# A nanobody against a helical Methylobacterium protein

A surface that mixes oily and charged side chains poses two problems at once. A binder must cover the nonpolar groups closely, yet avoid stranding a charge away from water without a partner. The target here, a protein of unassigned function from Methylobacterium (possibly one domain of it), offers such a surface, with leucines set among acidic and basic residues on its helices.

Target sequence: MTGGTISFAEARRRLDEAHAAEMKRGLELIGGIVRQVAEAQGITVEDARTLMAPKIAEQIAAMNELHRLAVIDLEVLAEEGPNPRDM

Starting nanobody: QVQLVETGGGLVQPGGSLRLSCAASGFTFSLSSMGWARQVPGKGLEWVSYIFAGGVEFYQDSVKGRFTISRDNAKSTVYLQMNSLKPEDTAVYYCATVNVDPSTGRRRISWGQGTQVTVSS

Predicted structure:
């Protein structure tokens, strides 16, 4: 009776919600690191953020890319899910 | 070429534990989704657990709280920790991933050969 069949729409919402939570947490972590750099270098937080901008952009892009790949994979799993003939 | 090799299956008593491993090669492991499906004798194949790129985990209801999926990107390995095993968990367990088929350019599921798990007195 109970299967483990995943509704694509429900699974997509969970992936999107997890992504939003990871982005929020990641941006908070980045903010903490920027403040640590500012203190260590004796510069303002704004200047530290400017110096770190390329690395910050790379981290944001990486988080977004992982989400994009997960969404694509979910579509494949929904279309090609377990089938005895495929084994 | 994608290769998935499952290990860690065996015979275990009810209530016992077992850890399955799936060593992967032939694709960029850290960007892929990985999971486990099982085939219970006389039944079709069903998803057990899946971990997506970025770390989101899914579990079928019958294994929630007992099984834990994890991955180690440095070792290109996905794990399934199975605790509180029951006779109904007896099955061949298959590792799976979604990756690009180089001949078509489309994403497809690739499967391992499977490992037998038997839970019996």
């Amino acid at each position: 009776m109970t299967g483990g069949t995943i509704s694509f729409a429900e699974a997509r919402r969970r992936l999107d919600e997890a992504h939003a939570a990871e982005m929020k947490r990641g941006l908070e972590l980045i903010g903490g690191i920027v403040r640590q750099v500012a203190e260590a270098q004796g510069i303002t937080v704004e200047d530290a953020r400017t110096l770190m901008a390329p690395k910050i952009a790379e981290q944001i892009a990486a988080m977004n890319e992982l989400h994009r790949l997960a969404v694509i994979d979910l579509e494949v799993l929904a279309e090609e899910g377990p089938n005895p003939r495929d084994m | 070429q994608v290769q998935l090799v499952e290990t860690g299956g065996g015979l275990v008593q009810p209530g016992g534990s077992l850890r399955l491993s799936c060593a992967a090669s032939g694709f960029t492991f850290s960007l892929s989704s990985m999971g486990w499906a099982r085939q219970v004798p006389g039944k079709g194949l069903e998803w057990v657990s899946y971990i997506f790129a970025g770390g989101v985990e899914f579990y079928q209801d019958s294994v929630k709280g007992r099984f834990t999926i994890s991955r180690d990107n440095a070792k290109s390995t996905v794990y399934l920790q199975m605790n509180s095993l029951k006779p109904e968990d007896t099955a061949v367990y298959y590792c799976a991933t979604v990756n690009v088929d180089p001949s078509t350019g489309r994403r497809r599921i690739s499967w391992g050969q499977g490992t037998q798990v038997t839970v019996s007195s």

All structures and binding outcomes here are computational estimates, and none has been measured. Residues are numbered sequentially along each chain, not by an antibody scheme. Mutations are always in the nanobody, and each variant is made from and compared with the working design, the best so far.

## The CDR loops around target D73

The first variant is F52R + V98I. In CDR2, F52 lies against target L15, A70, D73, L74 and L77, while V98 in CDR3 touches target D73, V76 and L77. From what the model says, the pair likely diminishes binding greatly. No reliable pose emerges, so new contacts cannot be assigned. Burying arginine's charge among leucines is a plausible cost, though the larger isoleucine may contribute.

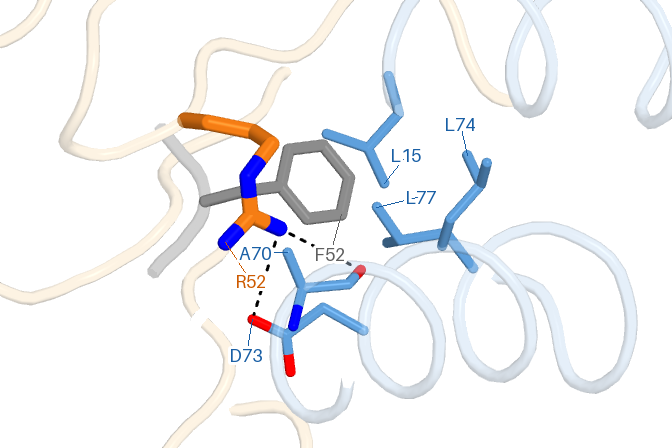
F52R beside target L15, A70, D73, L74 and L77, with the old side chain gray, the new one orange and target residues blue. Each close-up shows one of several predicted models, with close polar atoms joined by dashes; only those that persist from model to model count as bonds in the text.

F52T + V98H replaces the same two residues, which flank target D73 and L77. Set against the working design, this variant is predicted to be a far weaker binder, and its placement is uncertain. Threonine is probably too short to cover the leucines, and histidine brings a polar ring to a valine's site.

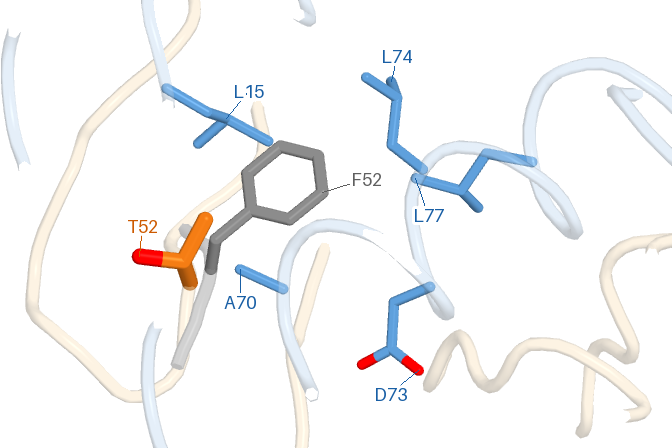
F52T near target L15, A70 and L74, with the variant laid onto the earlier design's pose.

S32A + S33Q + Y50T spans CDR1 and CDR2. S32 only grazes target D73, S33 hydrogen-bonds to it through both side chain and backbone, and Y50 rests on target L77. The computed call is greatly weakened binding, with no dependable pose. Glutamine may be too long for serine's close hydrogen bond, while threonine gives up an aromatic surface.

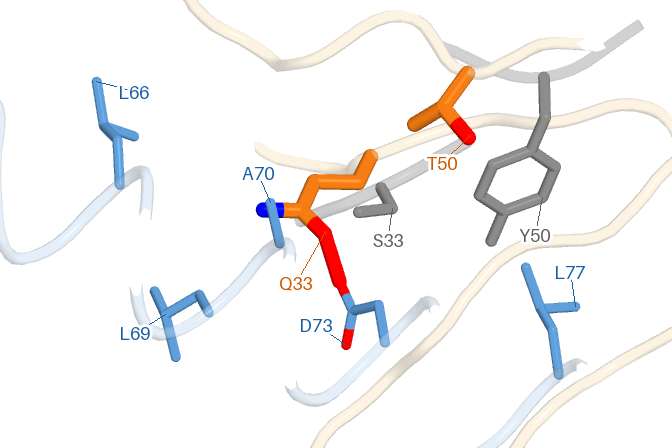
S33Q and Y50T with target L69, A70, D73 and L77.

F52Y + V56I + V98P alters three nonpolar contacts: F52 on the leucine patch, V56 on target L15 and V98 on target D73, V76 and L77. The predicted outcome for engagement of the target is a large loss, and the complex is poorly defined. Even modest changes can be costly together: tyrosine adds a hydroxyl that needs a partner, isoleucine adds bulk and proline constrains the backbone.

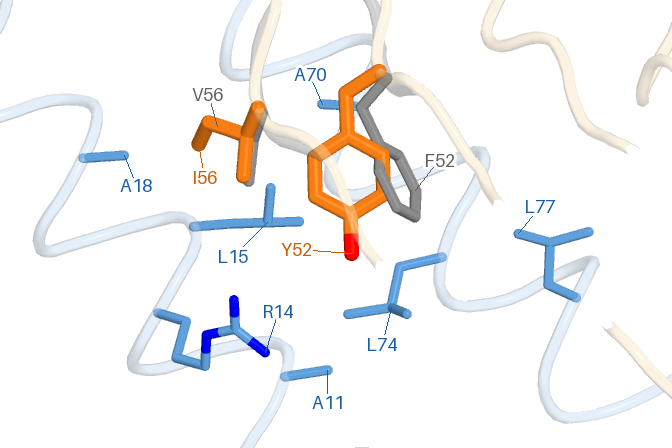
F52Y and V56I near target L15, A70 and L74, with the variant laid onto the earlier design's pose.

S33N + R108N changes the partners of two acids, since S33 hydrogen-bonds to target D73 and R108 forms a salt bridge with target E80. For binding, the pair is predicted to be detrimental. The model cannot place this variant with confidence. Asparagine can donate hydrogen bonds, but it has neither serine's compactness nor arginine's reach and charge.

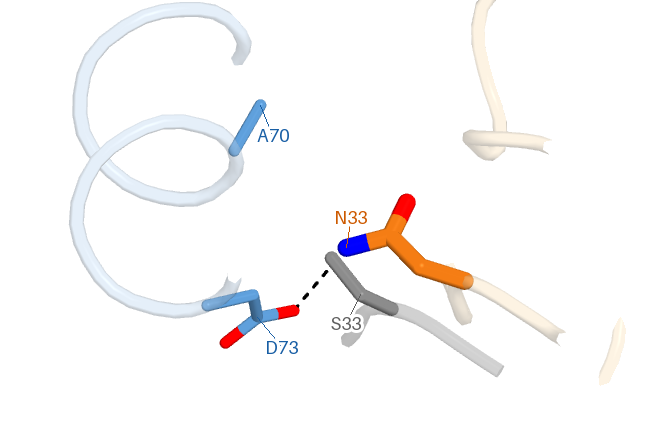
S33N beside target A70 and D73.

S32A + F52R removes a serine that skims target D73 and the ring that covers the leucine patch. The model suggests that binding falls sharply, and it finds no convincing pose. Arginine at 52 has now fared badly with two different companion mutations, which points toward it as the cause without isolating it.

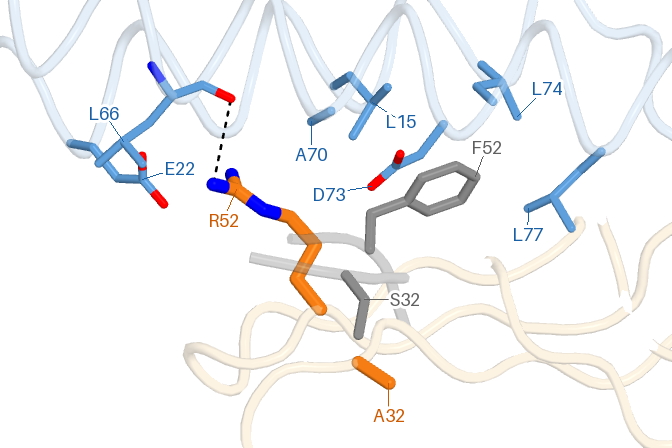
F52R and S32A with target L15, L66, A70, D73 and L74.

## The flanks at target R14 and E80, and the patch between

F58E + I109L changes opposite sides of the interface. F58 lies on target I6, A11 and R14, and I109 on target L77 and E80. The variant is a predicted stronger binder and becomes the working design.

E58 keeps the contacts with I6 and A11 and forms a salt bridge with R14, while L109 touches E80 and makes a backbone hydrogen bond to it. Elsewhere, nanobody R107 reaches target L69, although S33 loses its backbone bond to target D73 and V98 leaves target L77. Glutamate plausibly suits this edge because its methylenes can pack while its tip meets the arginine, but the credit belongs to the pair.

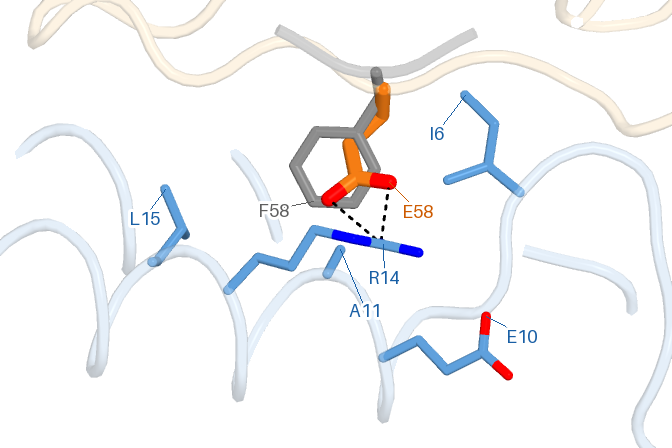
F58E with target I6, A11 and R14.

F52W + E58D + L109F enlarges the residues on the leucine patch and on target E80, and shortens the partner of target R14. The modelled call is binding far below that of the working design, without a trustworthy pose. The larger rings may crowd their sites, and aspartate keeps the charge with less reach.

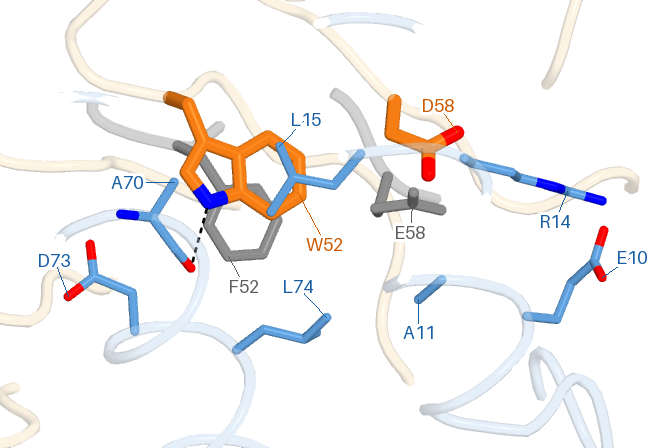
F52W and E58D with target A11, R14, L15, A70 and L74.

E58I + R107N replaces two charged residues. E58 pairs with target R14, and R107 pairs with target D73 while lying along L69 and I72. The predicted outcome is essentially no change, so the working design stays. I58 still touches I6 and A11, N107 keeps only I72, and nanobody L31 leaves L69. Neither salt bridge appears indispensable here, perhaps because exposed ion pairs gain little over contact with water.

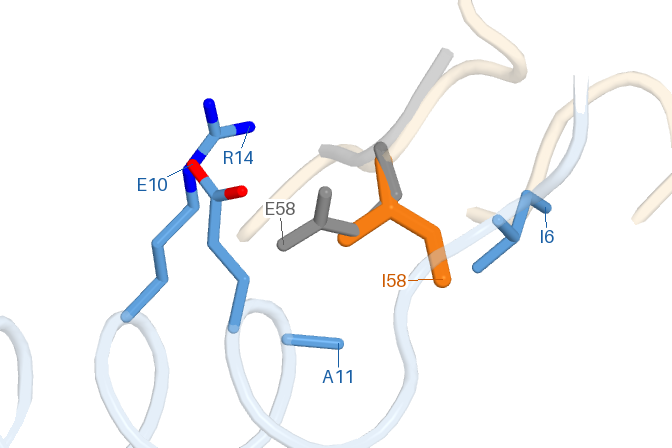
E58I with target I6, A11 and R14.

F52L + E58S shrinks both the residue on the leucine patch and the partner of target R14. For binding, this pair is predicted to be about neutral, and it is not kept. L52 holds only target L15 and A70, and S58 makes little contact. However, nanobody Y50 gains target I6 and F8, and W47 hydrogen-bonds to the backbone of target L77. Leucine preserves the nonpolar character of position 52, and its neighbors may make up for the lost area.

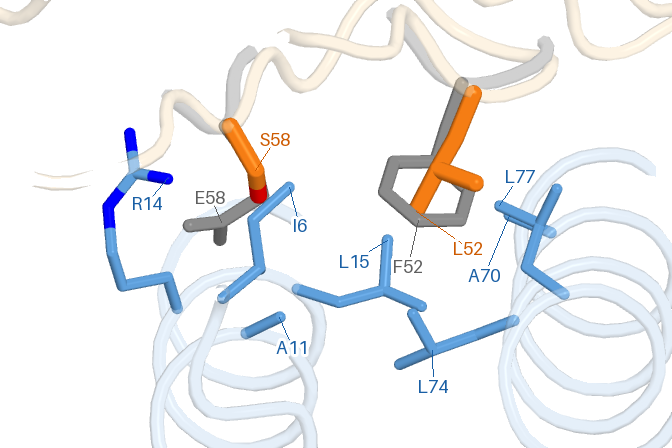
F52L and E58S with target A11, R14, L15 and A70.

F52K + Y59N + R108F again replaces the ring on the leucine patch. In this working design, Y59 just brushes target I6, and R108 is only loosely against target V76 and E80. According to the model, the combination likely diminishes binding greatly, and no clear pose results. Since the other two residues touch so little, lysine's charge among the leucines is the leading suspect.

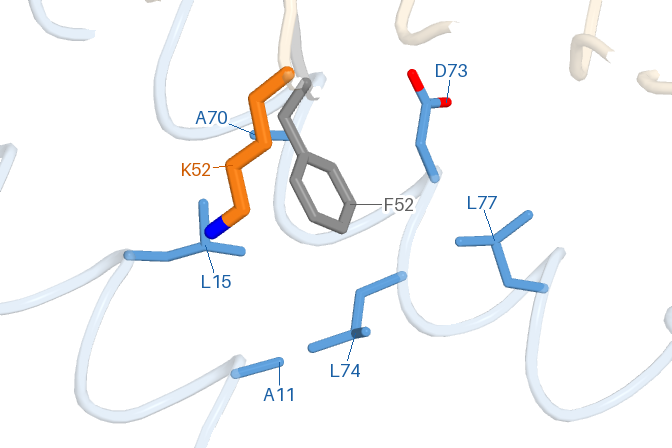
F52K near target L15, A70, D73 and L74, with the variant laid onto the earlier design's pose.

F52D + L109T changes that same ring and the leucine against target E80. Compared with the working design, it is expected to be a much weaker binder, and its position is unresolved. Aspartate would put a negative charge on a nonpolar surface close to target D73, and threonine offers less packing than leucine.

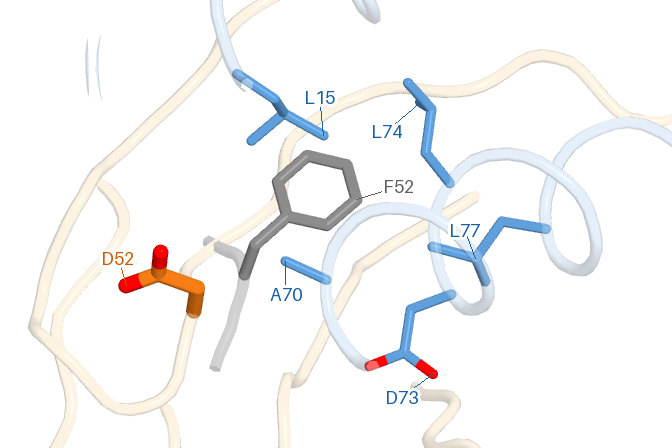
F52D with target L15, A70, D73, L74 and L77.

## Positions 33 and 50 and their surroundings

In S33T + E57T + V100L, only S33 has a steady target contact, its hydrogen bond and packing with D73. The computed call is improved binding, and all three mutations enter the working design.

T33 keeps the hydrogen bond, while T57 and L100 remain without lasting contacts. Nanobody Y50 spreads onto target I6, F8 and L74, and F52 leaves target L77. Threonine retains the hydroxyl and adds a methyl group, which may help settle the interface, but indirect effects of the other two mutations cannot be excluded.

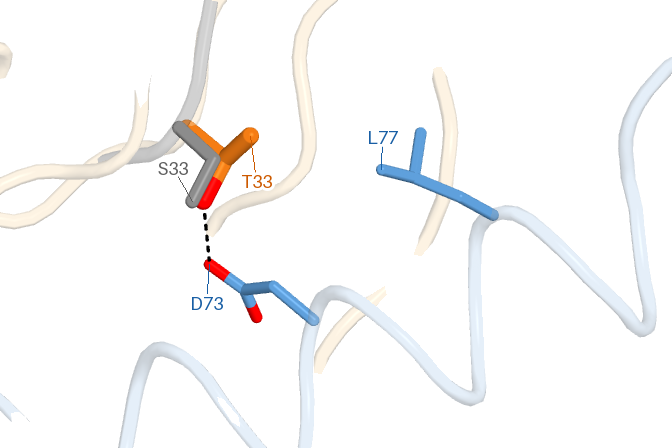
S33T beside target D73 and L77.

Y50R + G54L replaces a tyrosine that now covers target I6, F8, L74 and L77, along with a glycine at the fringe of target L66. The predicted result is a heavy loss of engagement, with no credible pose. Arginine seems ill suited to four nonpolar neighbors, and replacing glycine may strain the CDR2 turn.

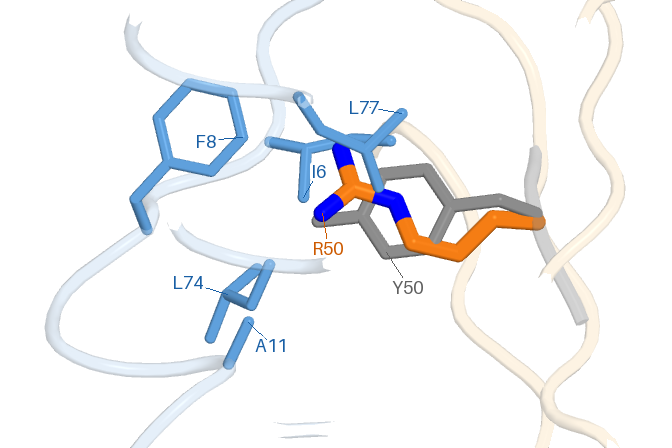
Y50R near target I6, F8, L74 and L77, with the variant laid onto the earlier design's pose.

Y50D + G54N changes the same tyrosine on the nonpolar cluster and the same glycine near target L66. The pair is predicted to be strongly detrimental, again leaving the pose uncertain. Asparagine often substitutes for glycine in turns, so suspicion falls on aspartate. Poor results with threonine, arginine and aspartate all fit a need for a large, uncharged residue at 50.

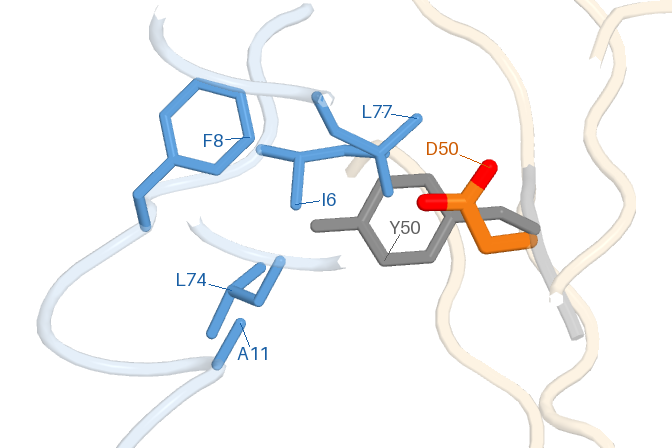
Y50D near target I6, F8, L74 and L77, with the variant laid onto the earlier design's pose.

## CDR3 and its partners along the target helix

T33L + E58Q + R107V changes three polar contacts: T33 and R107 both engage target D73, and E58 pairs with target R14. The model indicates that binding likely drops steeply, and it gives no firm pose. Because the two salt bridges could be spared earlier, the likelier trouble is leucine at 33, or leaving D73 without either side-chain partner.

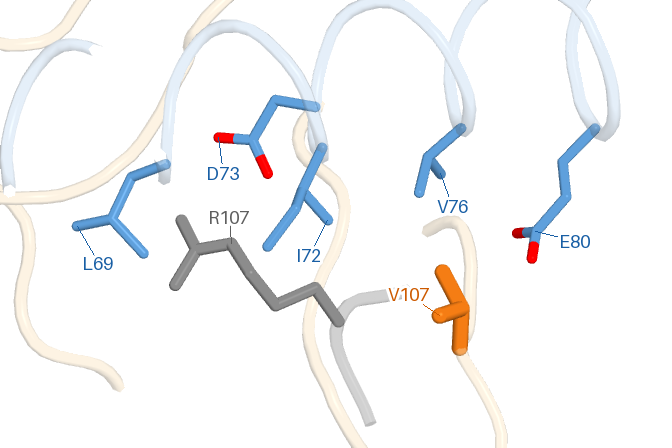
R107V near target L69, I72 and D73, with the variant laid onto the earlier design's pose.

T33A + Y59G + L109A trims the hydroxyl partner of target D73, a tyrosine grazing target I6 and the leucine on target E80. This variant is a predicted far weaker binder than the working design. A33 and A109 make backbone hydrogen bonds to D73 and E80, and nanobody L45, F52 and W111 even gain contacts. However, the hydroxyl bond to D73 and the packing on E80 are gone, which suggests that backbone bonds cannot replace these side chains. Glycine may also loosen its strand.

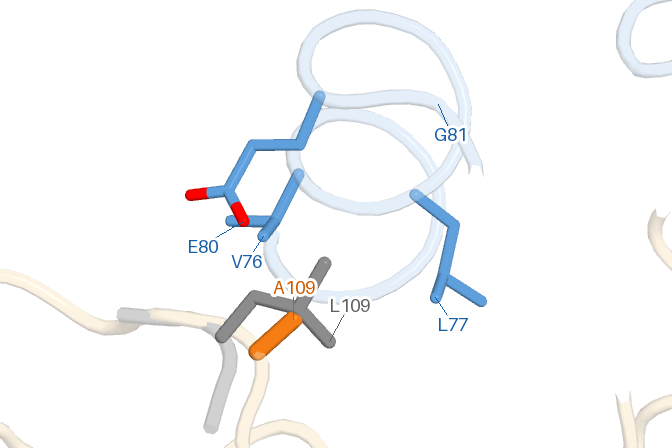
L109A with target V76, L77, E80 and G81.

F52L + R107K makes two conservative changes. F52 now rests on target L15, A70 and L74, and R107 on target L69 and I72, with a salt bridge to D73. The modelled call is weakened binding. L52 loses L74, K107 keeps the salt bridge but loses L69, and nanobody L31 also leaves L69. Thinner nonpolar coverage may be responsible, though similar losses were tolerated in earlier variants, so the contacts explain this result only partly.

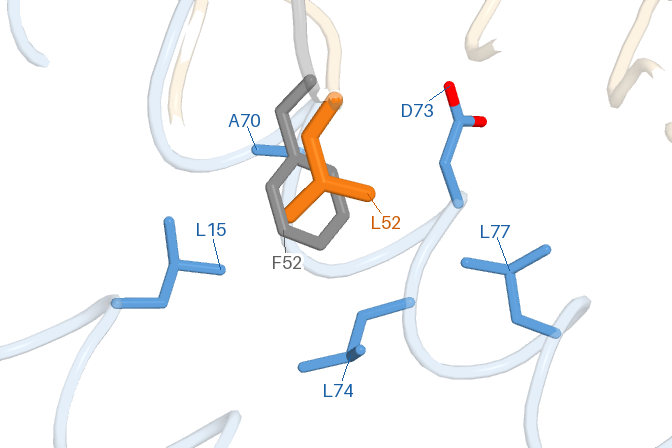
F52L with target L15, A70, D73, L74 and L77.

T33S + R107Y + R108K alters both partners of target D73, together with R108, which in this working design forms a salt bridge with target E80. The computed outcome is a large loss. The nanobody moves to a different pose, where S33 hydrogen-bonds to the target's E58, Y107 lies on target I33 and K55, and K108 grazes target Q41. Serine served at 33 in earlier designs, so the CDR3 changes more likely unsettle the original arrangement.

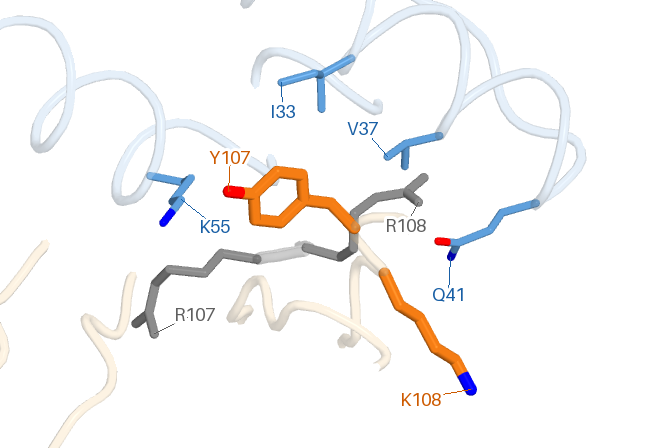
R107Y and R108K with target I33, V37, Q41 and K55, with the old binder laid onto the new pose.

## What the target wants

The best design carries S33T + E57T + F58E + V100L + I109L. It is predicted to bind far better than the starting nanobody, although its modelled interface is only moderately confident.

Final nanobody: QVQLVETGGGLVQPGGSLRLSCAASGFTFSLSTMGWARQVPGKGLEWVSYIFAGGVTEYQDSVKGRFTISRDNAKSTVYLQMNSLKPEDTAVYYCATVNLDPSTGRRRLSWGQGTQVTVSS

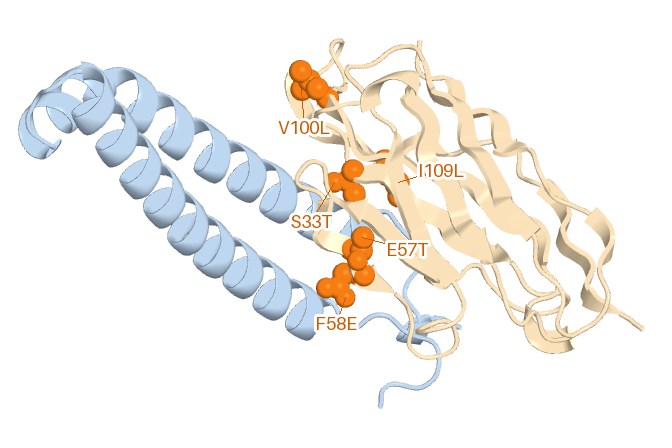
The whole final complex, with the target pale blue, the nanobody pale orange and the side chains that differ from the start as orange spheres.

The predictions favor a nonpolar center: nanobody Y50 over target I6, F8, L74 and L77, and F52 over target L15, A70 and L74, supported by W47, V56 and V98. Leucine at 52 is tolerated in one setting, but every variant with a charged, polar or larger residue there fares badly.

Around this center, the predictions favor a small hydroxyl residue at 33 for target D73, with threonine in the best design, and a medium aliphatic residue at 109 against target E80. Nanobody E58, R107 and R108 complement target R14, D73 and E80, though the salt bridges from 58 and 107 appear negotiable.

Because mutations always come in groups, these preferences are inferences. They argue against placing charge at 50 or 52, lengthening or stripping the side chain at 33, and removing both side-chain partners of target D73 at once.